Mutations in a minibinder against an Hpt domain-containing protein

The target was an Hpt domain-containing protein from Enterobacterales.

Target sequence: MLPDTDILSSELRDIFRKLDLSQLSAEETFQLANGCEEHIAGLCHGLHFLGKTFVSFADSDVLEFSRESLCQLGHGLKSAATLLPALMELHQITERKIIAEDYLL

Starting binder sequence: SAALYIAFGYYFFGIFLNMKVPKKLLQKILDEQHDEAMSMVDEDDEELREVIKKMYKEYSEKIKKKN

The two are predicted to dock like this:
Amino acid sequence: MLPDTDILSSELRDIFRKLDLSQLSAEETFQLANGCEEHIAGLCHGLHFLGKTFVSFADSDVLEFSRESLCQLGHGLKSAATLLPALMELHQITERKIIAEDYLL
Amino acid sequence: SAALYIAFGYYFFGIFLNMKVPKKLLQKILDEQHDEAMSMVDEDDEELREVIKKMYKEYSEKIKKKN
Repeated sequence: MLPDTDILSSELRDIFRKLDLSQLSAEETFQLANGCEEHIAGLCHGLHFLGKTFVSFADSDVLEFSRESLCQLGHGLKSAATLLPALMELHQITERKIIAEDYLL
Repeated sequence: SAALYIAFGYYFFGIFLNMKVPKKLLQKILDEQHDEAMSMVDEDDEELREVIKKMYKEYSEKIKKKN
């Protein structure tokens, strides 16, 4: 197991890791897994958009960032870095629950 | 989700409006984002589609007003 809790950890991911999903129905568990997957994809698309934009900026000599722009960009990136590991952990938990319940059938 | 991509993308775009970026480049980026956002939303989700159209209109006007 990689020591990802030390490198990619976030407080939100660590909290999600402790969640007990036993109270969820099978339908609720599937909905949560799908929601995690969709939100992970959405955040990744947003980061891809930012990356494409930076390449376009470099190609067009857009090289100046104000203090405010750097701060706001930093906040956006910090939010993505916090949310992605948490959603991935939550998705893994829902997958493990779905697999475990399917095996008992 | 489409909604999260739209919110996240427009958050970043709002930052770009405050940067020294040529208006033609900003409009190109906005057009591409709009097309992708509309492609990700179900055709019958009229409420979310109207949000996207409103955001496109508002940001297009802000680009025109930019110095």

All structures and binding effects described here were predicted by computation, and none was measured in an experiment.

1. The mutation p.Lys20Leu ranked lower than the starting binder, which remained the working design. Lys20, in the loop between the binder's first two helices, had formed a salt bridge with target Glu64. Leucine has no charge with which to continue that pairing, and the candidate could not be placed reliably on the target. The salt bridge probably helped to secure the loop.

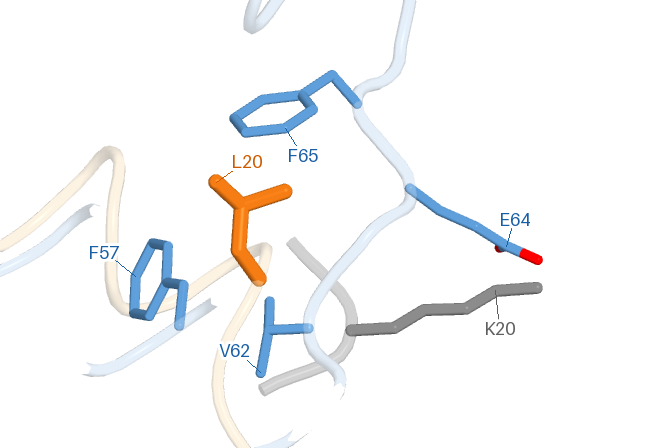
The p.Lys20Leu candidate is overlaid on the earlier design's pose, with the old side chain in gray, the new one in orange, and target Phe57, Val62, Glu64 and Phe65 in blue. The close-ups each come from a single predicted structure, whose polar contacts are dashed; a bond that most other predictions lack is treated as absent in the text.

2. Predicted binding was reduced by p.Tyr11Ser, and the mutation was dropped. From binder helix 1, Tyr11 had lain against target Gln72 and Gly76 and made a hydrogen bond to the Gln72 backbone. The serine candidate had no well-defined bound position. Although serine retains a hydroxyl, it is likely too short to reach the same partner, and it lacks a ring to cover the surface that a glycine leaves open.

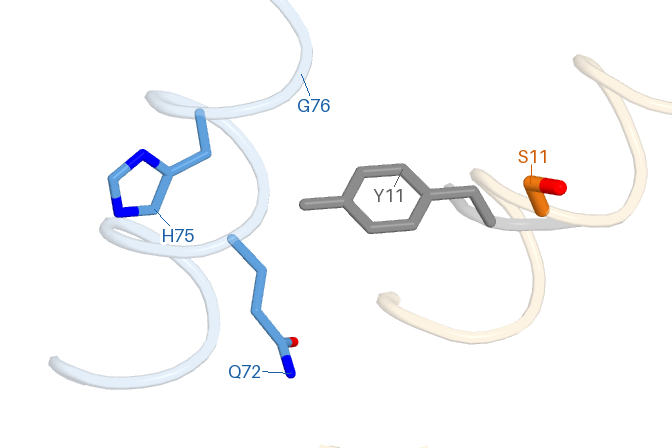
The site of p.Tyr11Ser is shown with target Gln72, His75 and Gly76.

3. With p.Leu25Lys the modelled interaction became weaker, so leucine was kept. Leu25, in binder helix 2, had rested against target Phe57, a ring also contacted by binder Phe16 and Val21. How the lysine candidate would sit was uncertain. A charged group is costly to bury, which may explain why it was poorly tolerated in this hydrophobic cluster.

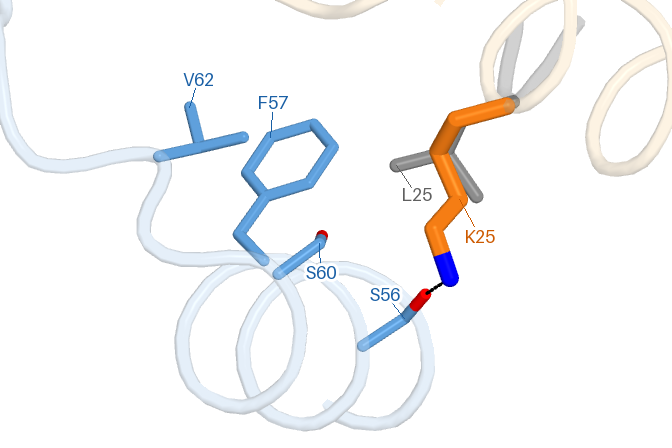
The p.Leu25Lys mutation is drawn beside target Ser56, Phe57, Ser60 and Val62.

4. The predicted effect of p.Phe16Ser was negative, and the working design was unchanged. Phe16 in binder helix 1 had spanned target Phe49, Leu50, Thr53 and Phe57. No dependable complex was obtained with serine. A small polar side chain would presumably leave this broad, largely nonpolar patch unfilled.

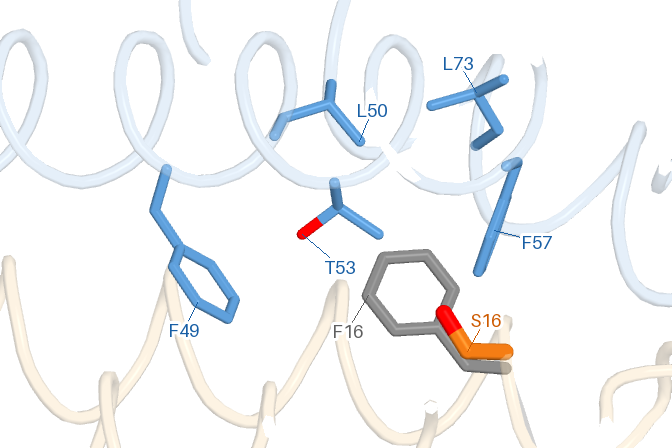
Target Phe49, Leu50, Thr53, Phe57 and Leu73 surround the site of p.Phe16Ser.

5. The double mutation p.Tyr11Asn/p.Ile15Thr ranked lower and was not carried forward. One turn along helix 1 from the Tyr11 contacts with target Gln72 and Gly76, binder Ile15 had met target Ser69, Gln72 and Leu73. Both replacements were smaller and more polar, and the binding mode became unclear. Since candidate 2 had suffered from losing the tyrosine alone, the cost of the threonine could not be judged.

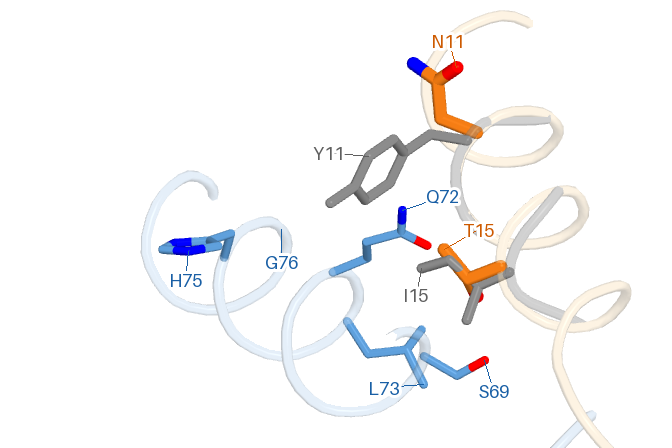
The p.Tyr11Asn/p.Ile15Thr pair appears with target Ser69, Gln72, Leu73, His75 and Gly76.

6. Predicted binding was essentially unchanged by p.Phe13Leu, which was not adopted. Phe13 in binder helix 1 had only grazed target Phe49, whereas leucine made fuller contact with it. Elsewhere, binder Ser1 and Glu36 gained hydrogen bonds to target His39 and His45, respectively, and binder Phe12 gained contact with target Phe49 while losing target Gly76. These shifts brought no net benefit, and an aromatic ring appeared dispensable at position 13.

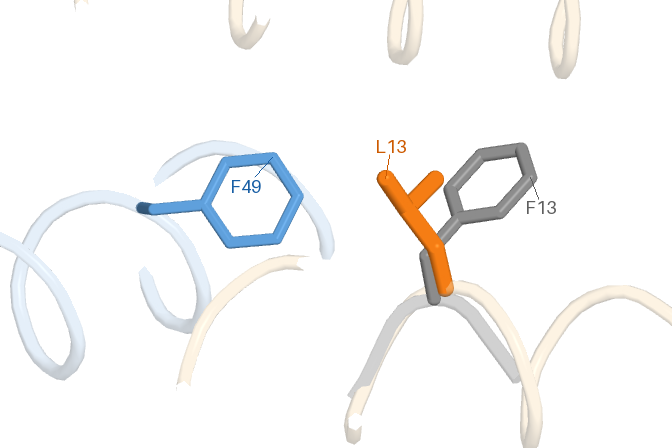
The p.Phe13Leu mutation is shown next to target Phe49.

7. The p.Gln33Glu candidate ranked about level with the working design and did not replace it. Gln33 in binder helix 2 had lain against target Phe49. Glutamate, which has nearly the same shape, preserved that contact and added a hydrogen bond to target His45. The bond may have done no more than repay the cost of drawing a carboxylate partly out of water.

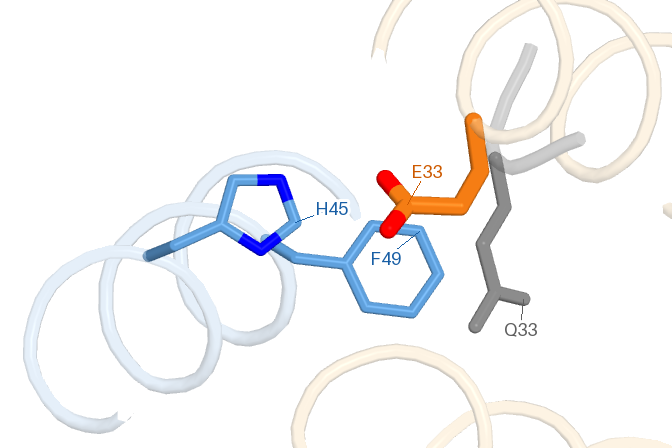
Target His45 and Phe49 are drawn with p.Gln33Glu.

8. For p.Ile6Val the predicted effect was neutral, and isoleucine stayed. Neither residue at this position in binder helix 1 touched the target consistently. Trimming a methyl group away from the interface would be expected to matter little, provided the binder's own fold tolerated it.

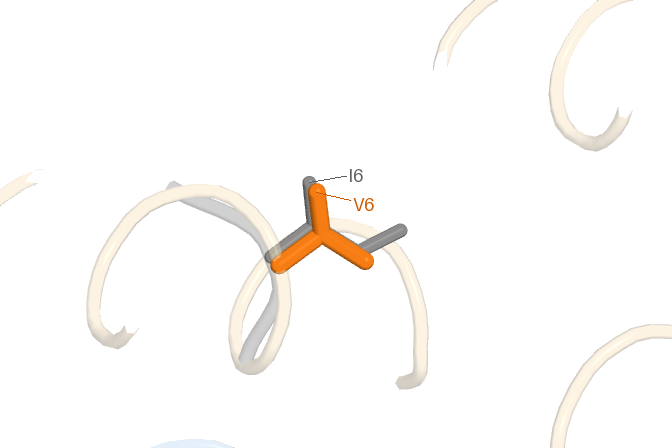
The site of p.Ile6Val is shown, with no target residue near enough to be drawn.

9. The mutation p.Ser1Pro improved predicted binding and entered the working design. At the binder's N terminus, Ser1 had touched target Glu38 and formed a hydrogen bond with it through their backbones. Proline lay against target Ala41 instead. Binder Leu4 gained contact with target Gly42, while binder Phe8 lost contact with target Gly46, Leu47 and Gly76. The contacts alone did not account for the gain, although a rigid, nonpolar ring may suit the small alanine and help to order the start of helix 1.

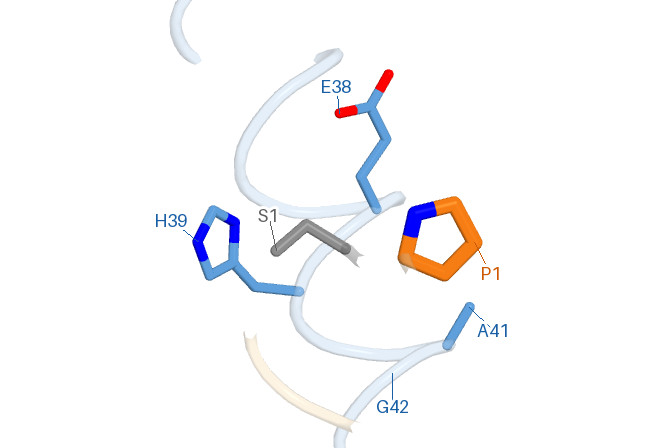
The p.Ser1Pro mutation is shown against target Glu38, His39, Ala41 and Gly42.

10. The p.Phe8Ala candidate ranked far below the proline-containing working design and was discarded. Phe8, in binder helix 1, had reached target Leu43 and Ala80, bridging two target helices in a region rich in small residues. With alanine, the model did not settle on a convincing complex. The ring probably filled a hollow that a methyl group would leave mostly empty.

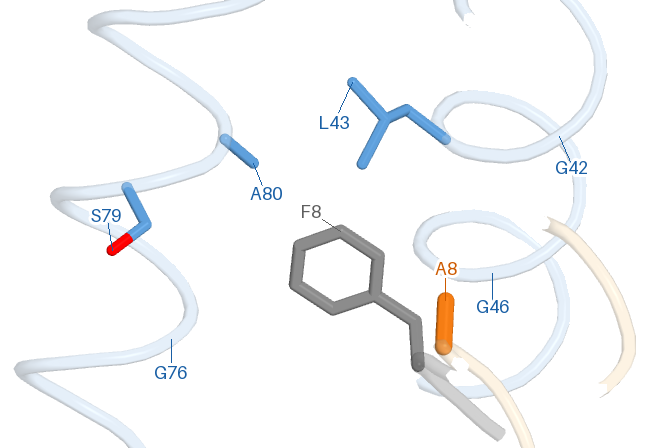
Target Gly42, Leu43, Gly46, Gly76, Ser79 and Ala80 frame the site of p.Phe8Ala.

11. With p.Phe8Ile/p.Leu25Ile the modelled interaction was much weaker, and neither mutation was retained. Binder Phe8 had contacted target Leu43 and Ala80, and binder Leu25 had contacted target Phe57; the candidate's placement was unreliable. Both sites stayed hydrophobic, which suggested that shape mattered at one or both. Isoleucine is shorter than phenylalanine and branches closer to the backbone than leucine, but the two effects could not be separated.

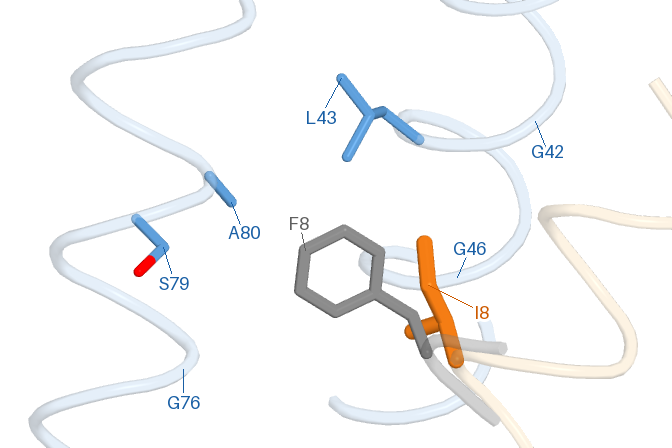
The p.Phe8Ile mutation is drawn with target Gly42, Leu43, Gly46, Gly76, Ser79 and Ala80.

12. The predicted effect of p.Glu36Lys was positive, and this candidate became the working design. Glu36 in binder helix 2 had formed a salt bridge with target Lys52. The new lysine lay along target His45 and hydrogen-bonded to it, while binder Glu32 took over the pairing with Lys52. The charge reversal may have been favorable because it added contact with the histidine while a neighboring acid preserved the ionic link.

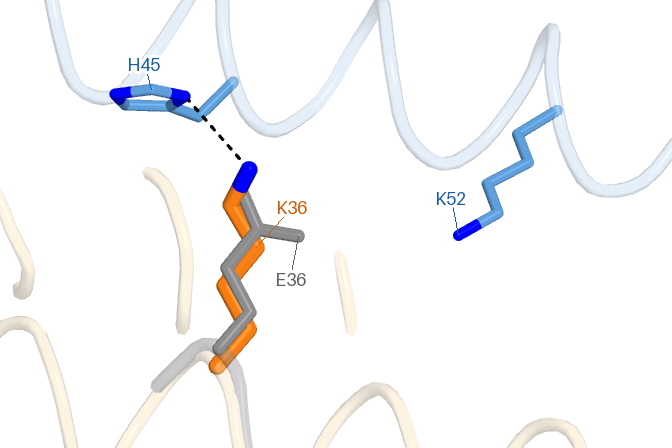
The p.Glu36Lys mutation is shown with target His45 and Lys52.

13. The reversion p.Pro1Ser reduced predicted binding, so proline was retained. Serine exchanged the proline's contact with target Ala41 for a hydrogen bond to target His39, and the hydrogen bond between binder Lys36 and target His45 disappeared. Together with candidate 9, this showed a preference for proline in two sequence backgrounds, even though serine made a hydrogen bond in each.

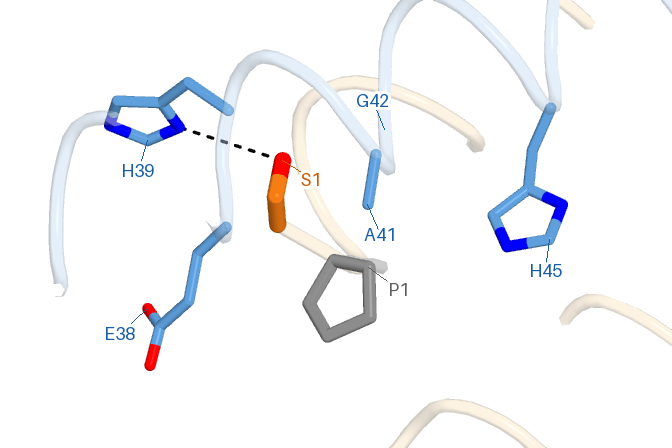
Target Glu38, His39, Ala41, Gly42 and His45 are drawn around p.Pro1Ser.

14. The mutation p.Tyr11Glu was expected to hurt binding severely and was set aside. Binder Tyr11 had still covered target Gln72 and Gly76 and bonded to the Gln72 backbone, whereas the glutamate candidate could not be positioned with any certainty. As with serine and asparagine, loss of the long aromatic side chain was a plausible cause. Glutamate would also bring a charge close to the target helix and could not donate a hydrogen bond to a backbone carbonyl.

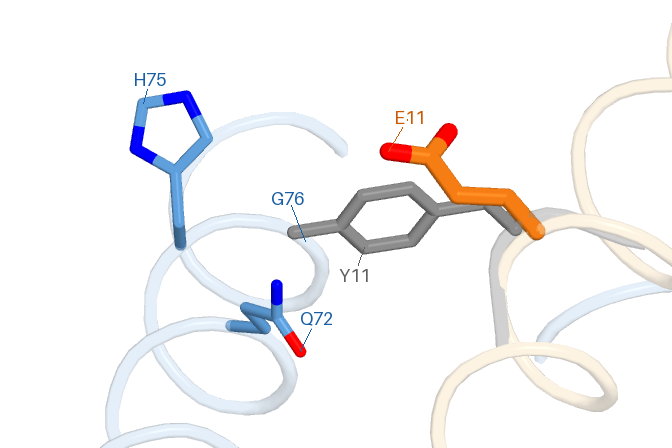
The p.Tyr11Glu mutation appears beside target Gln72, His75 and Gly76.

15. The p.Gly9Val candidate ranked higher and was taken forward. Gly9 in binder helix 1 had scarcely reached target Phe49, and valine supplied a nonpolar side chain that rested against the ring. Binder Phe8 regained target Gly46 and Leu47, although binder Phe16 lost target Leu50 and the salt bridge from binder Glu32 to target Lys52 was absent. Filling the gap beside Phe49 was the likeliest benefit, and removing a flexible glycine may also have steadied the helix.

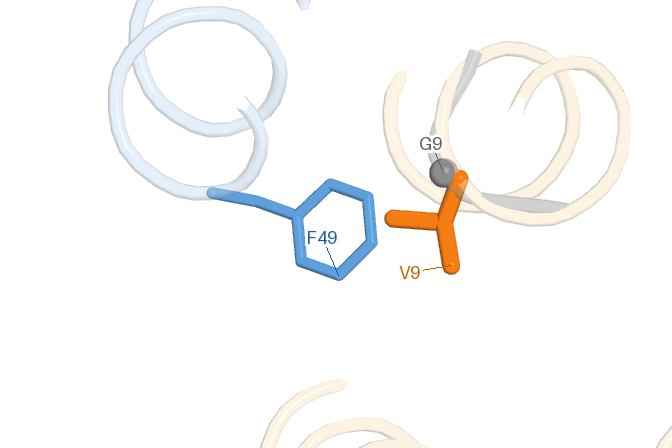
The site of p.Gly9Val is shown facing target Phe49.

16. The modelled interaction grew stronger with p.Leu4Ala, which joined the working design. Leu4, early in binder helix 1, had touched target His39 and Leu43. Alanine kept His39 and met target Gly42 in place of Leu43, with which binder Phe8 also lost contact. The contacts gave no clear reason for the improvement. Alanine favors helices, and its small size may have let this end of the binder sit more comfortably against the target's glycine.

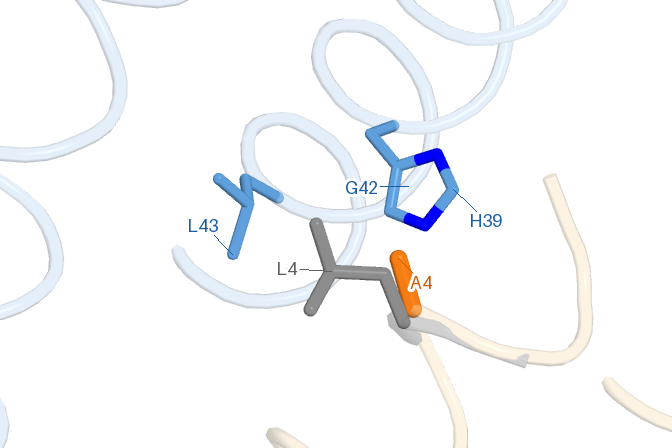
Target His39, Gly42 and Leu43 are shown with p.Leu4Ala.

17. The mutation p.Glu32Leu made little difference to predicted binding and was not kept. In the working design, Glu32 of binder helix 2 was again paired with target Lys52, whereas leucine made no lasting contact with the target. Binder Phe8 recovered target Leu43, and binder Lys36 lost its hydrogen bond to target His45. The salt bridge therefore seemed to contribute little at this stage, consistent with its absence from candidate 15.

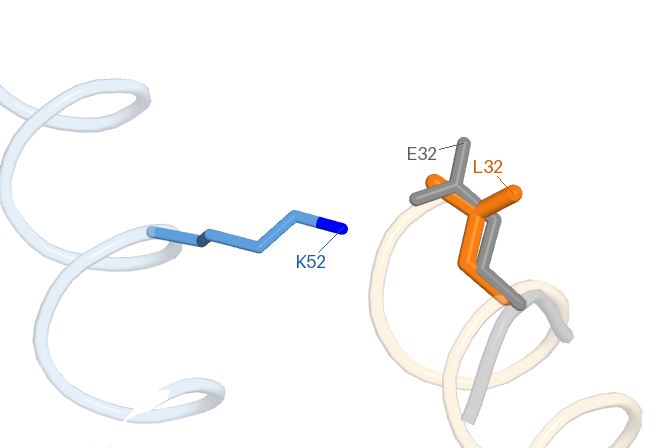
The p.Glu32Leu mutation is drawn near target Lys52.

18. Predicted binding fell sharply with p.Ala4Asn/p.Leu25Ser, leaving the working design as it stood. Binder Ala4 had sat against target His39 and Gly42, and binder Leu25 against target Phe57. The candidate yielded no trustworthy bound arrangement. Asparagine may have crowded a close approach between helices, and serine would have removed nonpolar cover from Phe57. Either mutation, or both, could have been responsible.

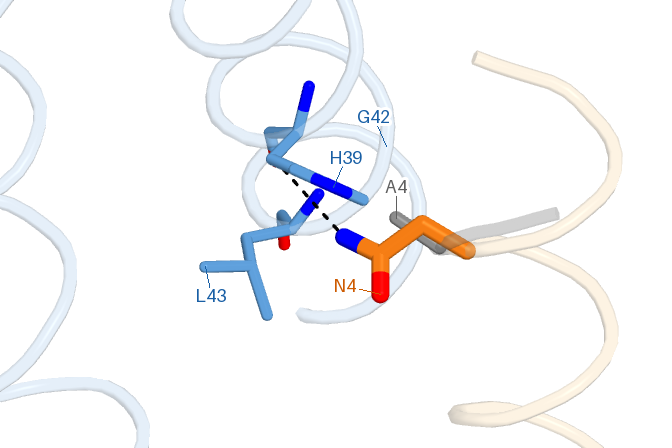
The p.Ala4Asn mutation is shown with target His39, Gly42 and Leu43.

19. The combination p.Phe13Ile/p.Gln33Ala ranked higher and became the working design. In binder helix 1, Ile13 made firm contact with target Phe49, which Phe13 had only brushed; in helix 2, Ala33 touched the same ring, as Gln33 had done. Binder Phe8 gained target Leu43 and Ala80 but lost target Leu50, binder Tyr11 gained contact with target Gln72, and binder Lys36 lost its hydrogen bond to target His45. Compact nonpolar side chains may have fitted better together around Phe49. Neither mutation was tested alone, and leucine at position 13 had earlier increased contact with that ring without a predicted benefit, so the gain could be assigned only to the pair.

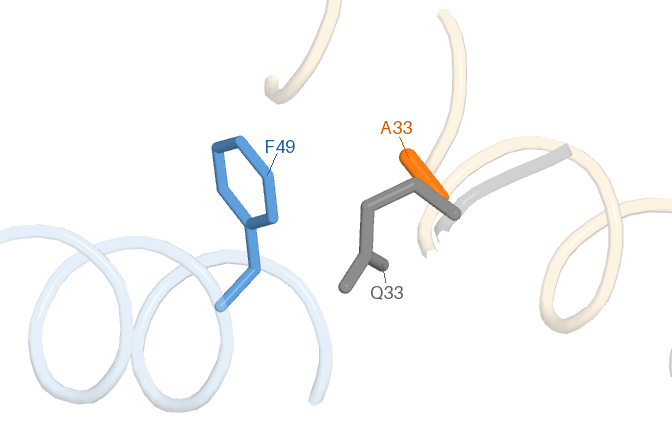
The p.Gln33Ala mutation is drawn against target Phe49.

Candidate 19 was the best design overall. It ranked far higher than the starting binder, and its interface was predicted with confidence. It carried p.Ser1Pro/p.Leu4Ala/p.Gly9Val/p.Phe13Ile/p.Gln33Ala/p.Glu36Lys.

Final binder sequence: PAAAYIAFVYYFIGIFLNMKVPKKLLQKILDEAHDKAMSMVDEDDEELREVIKKMYKEYSEKIKKKN

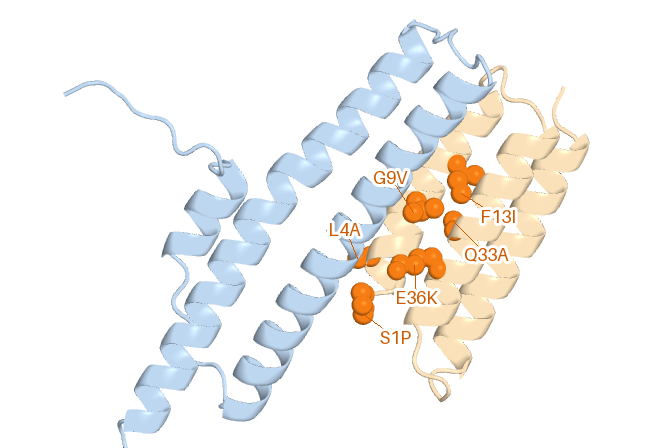
The whole final complex is shown with the target in pale blue, the binder in pale orange, and side chains that differ from the starting binder as orange spheres.

Taken together, the predictions favored a binder that laid large aromatic side chains from helix 1 across the target's hydrophobic, glycine-rich face. Phe8 lay over target Leu43, Gly46, Leu47 and Ala80, Tyr11 over target Gln72 and Gly76 with a hydrogen bond to the Gln72 backbone, and Phe16 over target Phe49, Thr53 and Phe57. Binder Phe12 and Ile15 extended this surface around target Leu73, although neither was mutated on its own. Beyond helix 1, the predictions supported keeping Leu25 against target Phe57 and the positive charge of Lys20 opposite target Glu64.

Around those anchors, compact side chains were preferred: proline at binder position 1 beside target Ala41, alanine at position 4 against target His39 and Gly42, and valine at position 9 on target Phe49, joined there by the Ile13 and Ala33 pair. Lysine was favored over glutamate at binder position 36, alongside target His45, while positions 6 and 32 tolerated the replacements tried. The predictions argued against shrinking the aromatic anchors, placing polar or charged residues in the hydrophobic patches, and removing the charge at position 20. An added hydrogen bond was not in itself a reliable sign of better predicted binding.